Editing a minibinder against a DUF177 domain-containing protein

The target is a DUF177 domain-containing protein from Lentisphaerota.

Target sequence: MIKIFTSRITYDGIIVEGEEPSEIFELDNERGLIAASPLKYKLKITPINGGYLATGSAEAIFELICDKCLAHFKERVKNSDICHLYENYHASELDLTEDIREDILILLPHRFMCSESCKGICFKCGTNLNIKQCSCHDTEKPDSVWNELNNLKI

Starting binder sequence: KKKDKKDKKDEKKDEEIIEAIIKSAKKLLKYLKKGKGRNSKHLLRRLRRFLRFIRKFIEKNKSSDEESEKLEKAAQQLSIIIIKYEKKLSS

Predicted starting complex, target first:
Amino acid sequence: MIKIFTSRITYDGIIVEGEEPSEIFELDNERGLIAASPLKYKLKITPINGGYLATGSAEAIFELICDKCLAHFKERVKNSDICHLYENYHASELDLTEDIREDILILLPHRFMCSESCKGICFKCGTNLNIKQCSCHDTEKPDSVWNELNNLKI
Amino acid sequence: KKKDKKDKKDEKKDEEIIEAIIKSAKKLLKYLKKGKGRNSKHLLRRLRRFLRFIRKFIEKNKSSDEESEKLEKAAQQLSIIIIKYEKKLSS
């Protein structure tokens, strides 16, 4: 939880730094997302007319599965331009948790790729073609075999 | 008088806030342009909060100088972009 008592916020503002456990990301549906580091943040909270402005940066490291070759890889995600307005704010505690979480998650792509030039896996043997060539020379992969996957039945 | 000294410190602080907001708005617009609907409602809500603050700043500091005109033009452009993307989400 990223929370601060508003009584601690001076006219010139206050700087808050910290780490939050990766549970802050609420990653309960993690297709392609294996793990996350703690969320590291450094924020300046400045009073404004009737409220607060939060600015600063946050970052985390995600361990991902490439959507094409299924290799595990790590991606550092950093937002250095955090900026949130809290107008007409009169509560005694400012909760930044949701907004900082979203500042990191917005930087994640819809598809995870280990590189733009990823060659993927061989459909027939599952070899990671970025690492080595396989000996499977199949000219018509999708439908060439009435393949064994169709025979397994779901 | 008293207003002059306190108001000048508040005006300088507000100017620093405006600069940060404009910088952030430019970044959010880049994300909005890249995203095909992902988080677009969240981004547009943030941009409208920025626009509201900018317009309050302009009204408080009404002036015919060049900086005030640039800020009014930026607010107008931001408003047009927000409306454009809000229409895309409603279709």

Every structure and outcome here comes from comparing computed models, and nothing was measured.

Step 1. In what direction, if any, would I17D and S24R move predicted binding?

Result: Sharply downward, with no reliable bound structure. In the binder's first helix, Ile17 rests against the target's Ile48 and Leu53, and Ser24 against its Cys83. Aspartate brings a charge to a greasy patch, while arginine needs far more room than serine, so either could be responsible. The starting design remains the parent, the best so far and the base for further edits.

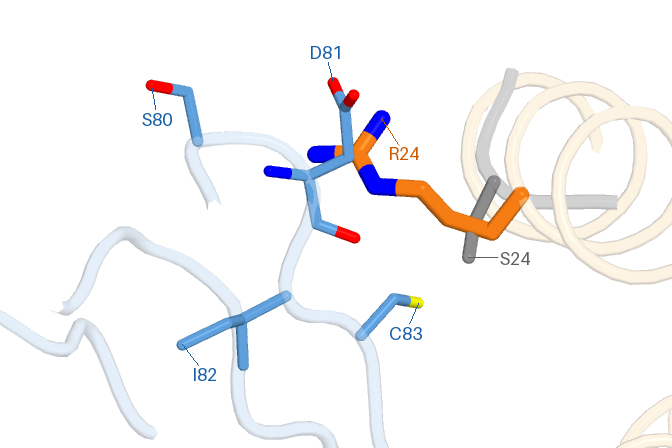
S24R is shown near the target's Asp81 and Cys83, with the old side chain gray, the new one orange and target residues blue. Throughout, dashed lines are the polar contacts of just the one model drawn; the description keeps to bonds found in a majority of the models.

Step 2. After K13R, F50N and K73E, does predicted binding go down?

Result: Yes, it goes down, and the parent stays. Like the lysine before it, the binder's Arg13 hydrogen-bonds to the target backbone at Tyr11 and Pro47, and it adds packing on Tyr11 and Thr46. Position 73, in the third helix, makes no lasting contact either way. The likelier cost is in the second helix, where Phe50 covers the target's Cys83 and Leu85 but the small, polar asparagine only grazes Leu85.

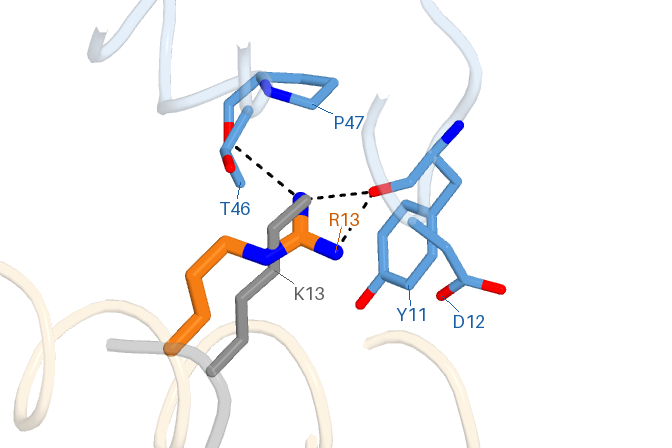
K13R is shown with the target's Tyr11, Asp12, Thr46 and Pro47.

Step 3. Do K9W and D10E make the binder bind better in the model?

Result: No, predicted binding stays about the same, so neither edit is kept. Tryptophan at binder position 9 lies against the target's Tyr11, as lysine did, and Glu10 gives up Asp10's faint touch on that residue. A larger ring beside this tyrosine brings no evident gain.

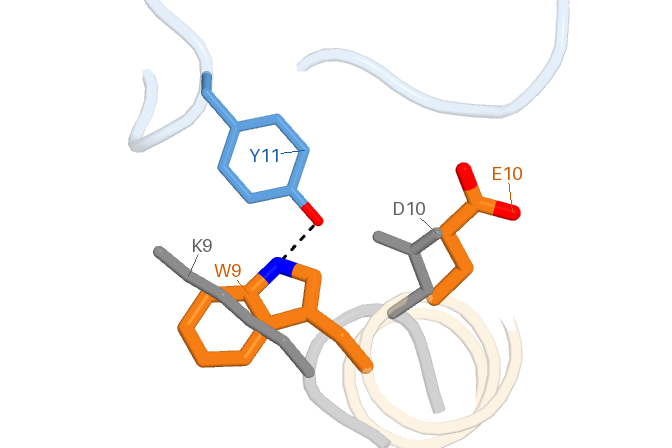
K9W and D10E are shown beside the target's Tyr11.

Step 4. Would I21H and N39S strengthen the binder's modelled grip?

Result: No, the predicted grip is far weaker, and the model cannot place the binder with confidence. In the parent, Ile21 of the first helix meets the target's Leu85, and Asn39 of the second meets its Ile106. A polar histidine ring is plausibly a poor partner for leucine, though the shorter serine may also contribute. Both edits are dropped.

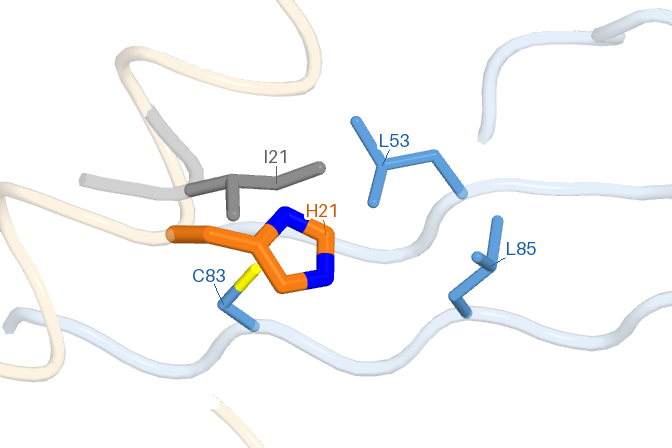
I21H is shown with the target's Leu53, Cys83 and Leu85.

Step 5. Do K13R and N39G do anything to predicted binding at all?

Result: Not really, the pair is predicted to be neutral and is not kept. The binder's Arg13 again packs on the target's Tyr11 and Thr46, now with a backbone hydrogen bond to Tyr11 alone. Gly39 loses the contact with the target's Ile106. Unless the effects cancel, Asn39 contributes little and Arg13 is harmless, which points toward I21H in step 4 and F50N in step 2.

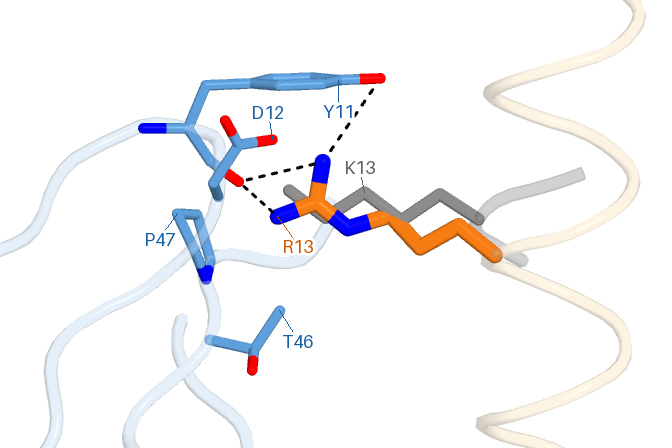
K13R is drawn among the target's Tyr11, Asp12, Thr46 and Pro47.

Step 6. Which way, if at all, would R38T and R52Y move predicted binding?

Result: Steeply downward, leaving no trustworthy placement, and the parent stands. Both arginines belong to the binder's second helix, where Arg38 leans on the target's His110 and Arg52 forms a salt bridge with its Glu87. Threonine lacks the reach of the first, and tyrosine the charge of the second. Which change matters more is unresolved.

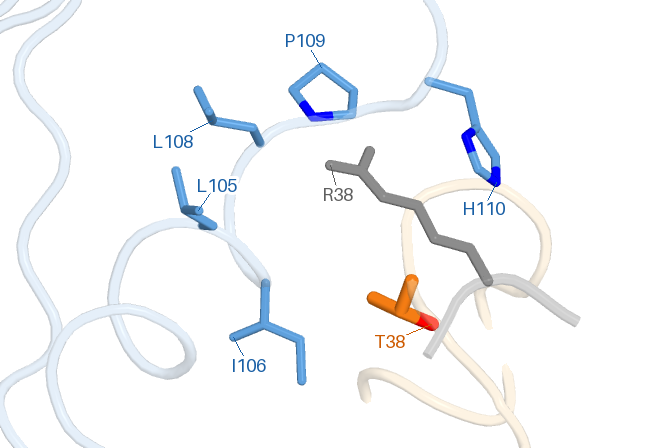
R38T is shown with the target's Ile106, Leu108 and His110.

Step 7. With R49H and F50M, does predicted binding fall?

Result: Yes, it falls, and the edits are discarded. The binder's Arg49 only brushed the target's Leu85 and Glu87, whereas His49 settles against Leu85. Met50, however, keeps Cys83 and lets go of Leu85. Methionine is hydrophobic, so greasiness alone may not suffice here: the broad ring of phenylalanine seems better shaped to span both target residues.

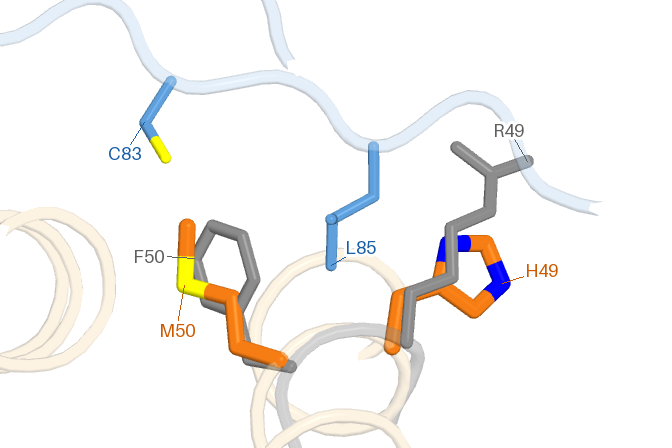
R49H and F50M are shown with the target's Cys83 and Leu85.

Step 8. Is the binder predicted to bind better with N39L, F50R and K60H?

Result: No, it is predicted to bind far worse, with no dependable complex, so the parent is unchanged. Arginine replaces the ring covering the target's Cys83 and Leu85, and burying a charge there would be costly. That fits the other losses at binder position 50. Still, the swaps at Asn39, beside the target's Ile106, and Lys60, which skims its Asn49, cannot be cleared.

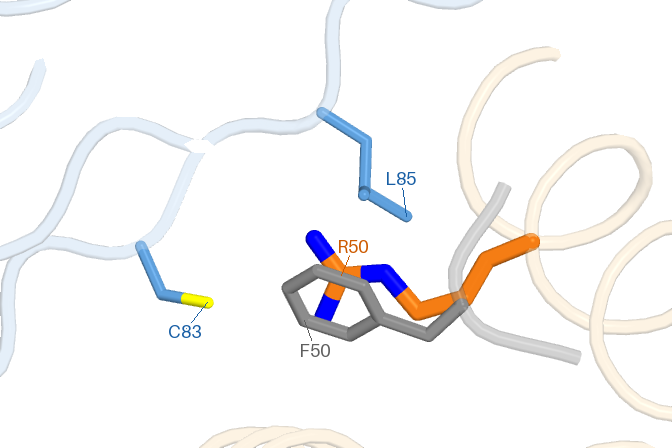
F50R is shown near the target's Cys83 and Leu85, with the variant laid onto the earlier design's pose.

Step 9. Would N39F, R52I and N61Y tighten the modelled grip?

Result: Yes, predicted binding strengthens, and this design becomes the parent. Where Asn39 touched only the target's Ile106, Phe39 lies across Leu105 and Ile106, a hydrophobic stretch of helix. The binder's Lys36 also gains a hydrogen bond to the target backbone at Leu108. Ile52 gives up the salt bridge to the target's Glu87, and position 61 stays clear of the interface. The new ring at 39 is the likeliest source of the gain.

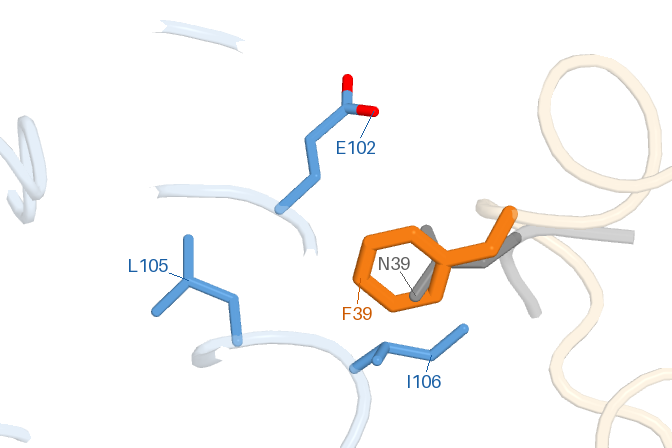
N39F is shown with the target's Glu102, Leu105 and Ile106.

Step 10. Do K6I and F39N have any effect on predicted binding?

Result: Yes, they weaken it in the model and are set aside. Binder position 6 has no stable contact before or after. Asn39 loses the ring's hold on the target's Leu105 and Ile106, and the binder's Lys36 and Arg46 lose their hydrogen bonds to the target backbone. This near reversal supports Phe39 as the useful edit in step 9.

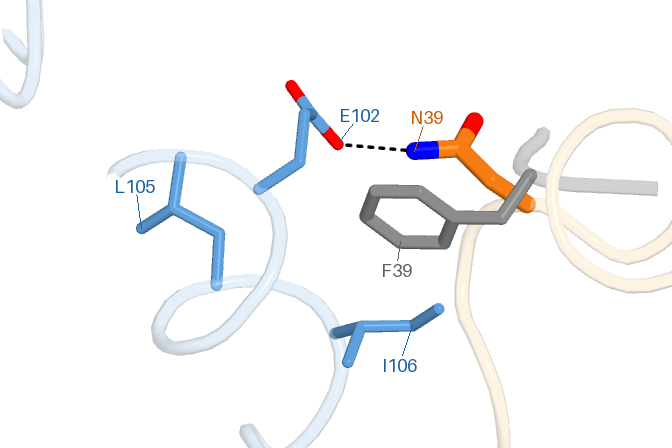
F39N is shown beside the target's Glu102, Leu105 and Ile106.

Step 11. In what direction, if any, would D10Q and R46E shift predicted binding?

Result: Far downward, with no credible bound arrangement, and the parent holds. The binder's Arg46 hydrogen-bonds to the target backbone at Cys83, packs on His84 and pairs with Asp103. Glutamate cannot donate that hydrogen bond and would repel the aspartate. This probably dominates, although the binder's Asp10, which hydrogen-bonds to the target's Tyr11 in this parent, is replaced too.

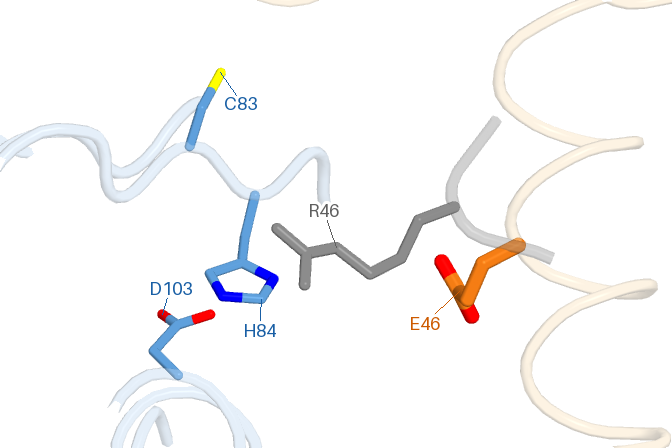
R46E is shown with the target's Cys83, His84 and Asp103, the variant laid onto the earlier design's pose.

Step 12. After G37L and I52R, does predicted binding decline?

Result: Yes, it declines, and the pair is not carried forward. The binder's Leu37 reaches the target's Leu107, which glycine did not, but the binder shifts. Its Ile21 leaves the target's Leu85, its Ser24 moves from Cys83 to Asp81, and Arg52 finds no salt bridge. Added bulk at position 37 may win a local contact at the expense of the overall fit.

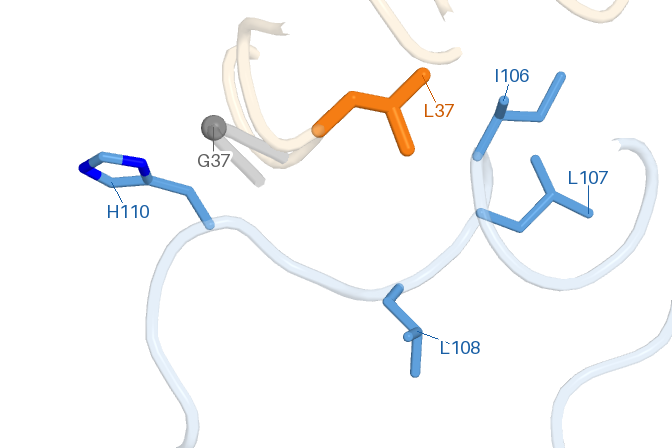
G37L is shown with the target's Ile106, Leu107, Leu108 and His110, the old binder laid onto the new pose.

Step 13. Do I21K and F39Y improve predicted binding?

Result: No, it becomes much worse, the model finds no convincing placement, and the parent stays. Lysine puts a charge where the binder's Ile21 met the target's Leu85, echoing the polar histidine of step 4. Tyrosine adds a hydroxyl to the ring lying on the target's Leu105 and Ile106. Both bring polarity to nonpolar surfaces, and their effects cannot be separated.

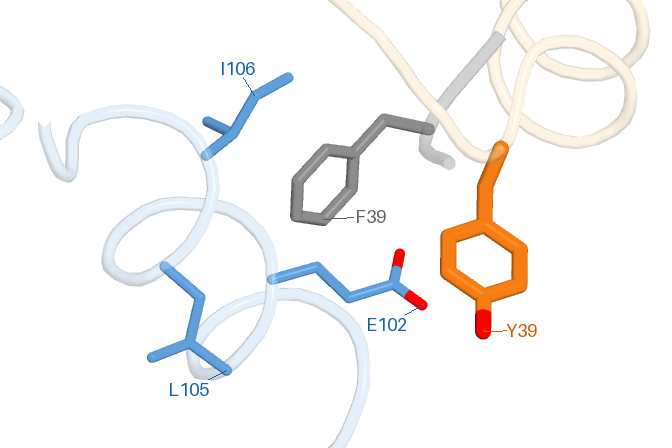
F39Y is shown near the target's Glu102, Leu105 and Ile106, with the variant laid onto the earlier design's pose.

Step 14. Would A20I and I52R strengthen the grip in the model?

Result: Yes, the predicted grip strengthens, giving a new parent. The binder's Arg52 recovers its salt bridge with the target's Glu87, while its Lys23 loses one with Asp81. Ile20, in the first helix, only grazes the target's Thr55 and Cys83, much as alanine did. The restored charge pair is a plausible contributor, but I52R was also part of the loss in step 12, so its value may depend on how the binder sits.

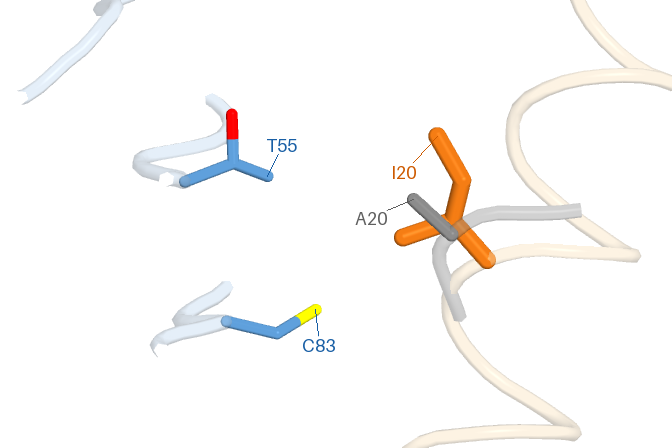
A20I is shown with the target's Thr55 and Cys83.

Step 15. Do D10E and F50N change predicted binding at all?

Result: Yes, they weaken it greatly in the model, and neither is kept. The binder's Glu10 merely brushes the target's Asn49, while Asn50 abandons its Cys83 and Leu85. The binder moves, its Arg38 picking up new contacts as its Ile21 loses the target's Leu85 and its Tyr31 loses Ile106. Since D10E was part of a neutral pair in step 3, removing Phe50 is the more probable cause.

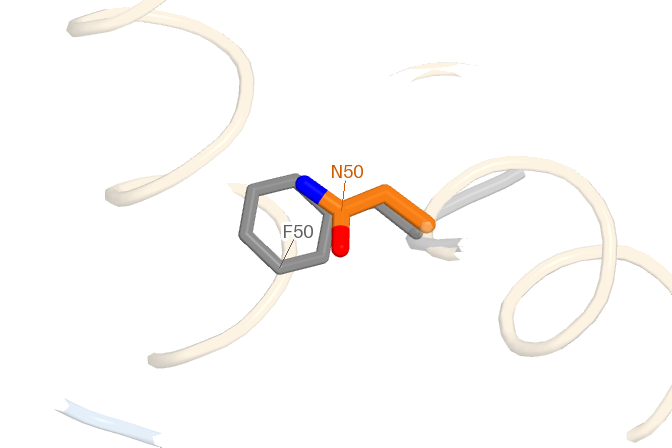
F50N is shown with the old binder laid onto the new pose, and no target residue is close enough to be drawn.

Step 16. Which way, if any, would K27R and F39L move predicted binding?

Result: A long way downward, so the parent remains. Arg27, in the binder's first helix, preserves lysine's packing and salt bridge with the target's Asp81. Leu39, though, keeps none of phenylalanine's contacts with the target's Glu102, Leu105 and Ile106. The binder shifts, and its Lys36 loses its hydrogen bonds to the target backbone. Leucine apparently cannot stand in for the flat ring.

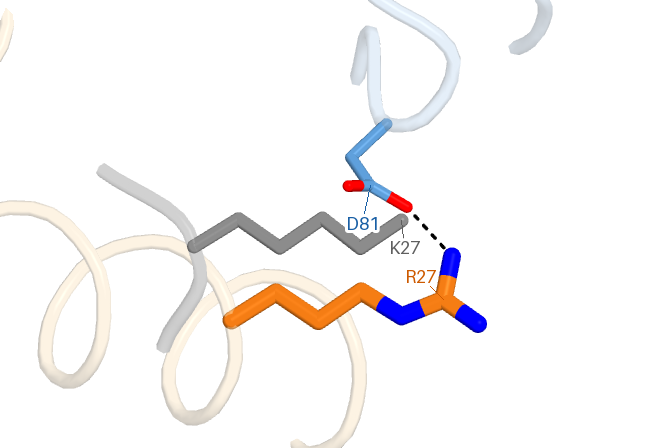
K27R is shown with the target's Asp81, the old binder laid onto the new pose.

Step 17. After I17A and I21L, does predicted binding go down?

Result: No, it goes up instead, and both edits are kept. The binder's Leu21 maintains the nonpolar contact with the target's Leu85, while Ala17 only skims Ile48 and Leu53, where isoleucine packed on Leu53. The binder's Asp10 gains a backbone hydrogen bond to the target's Tyr11, and its Lys56 loses a salt bridge with Glu87. These contacts do not clearly explain the gain, though alanine and leucine both favor helices more than isoleucine does.

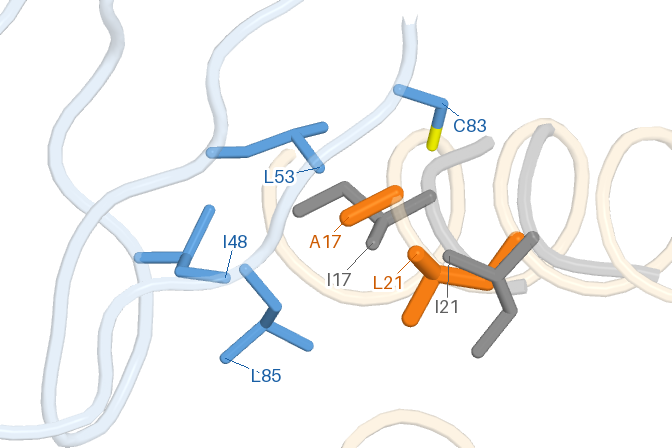
I21L and I17A are shown with the target's Ile48, Leu53, Cys83 and Leu85.

That design is the best overall. It carries I17A, A20I, I21L, N39F and N61Y, has a confidently modelled interface, and is predicted to bind far better than the start.

Final binder sequence: KKKDKKDKKDEKKDEEAIEILIKSAKKLLKYLKKGKGRFSKHLLRRLRRFLRFIRKFIEKYKSSDEESEKLEKAAQQLSIIIIKYEKKLSS

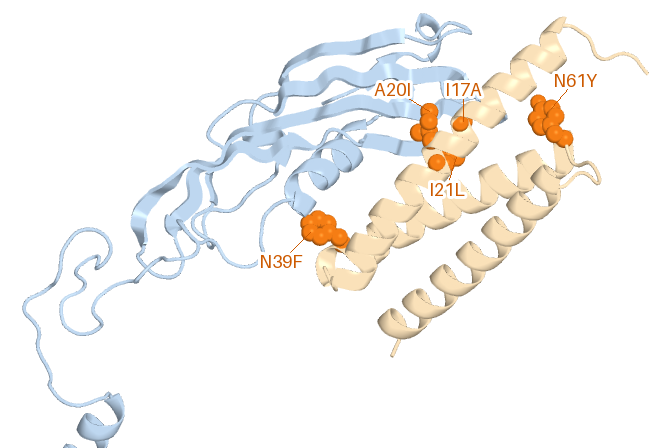
The whole final complex is shown with the target pale blue, the binder pale orange and the side chains that differ from the start as orange spheres.

So what does this target want? The predictions favor covering two hydrophobic patches. On the target's strand at Cys83 and Leu85, they favor binder Phe50, accompanied by Phe53 and a leucine or isoleucine at 21. On its helix from Leu105 to Leu107, they favor Phe39, flanked by Tyr31 and Leu43. Around these patches, positive binder side chains meet target acids: Arg46 with Asp103, Lys27 with Asp81 and, less essentially, Arg52 with Glu87. The binder's Lys13 and Lys36 add hydrogen bonds to the target backbone.

Most edits came in groups, so the warnings are inferences. The predictions argue against replacing either Phe39 or Phe50, putting polar or charged side chains at 21, and reversing the charge at 46. More tentatively, they discourage an acid at 17 and extra bulk at 24 or 37.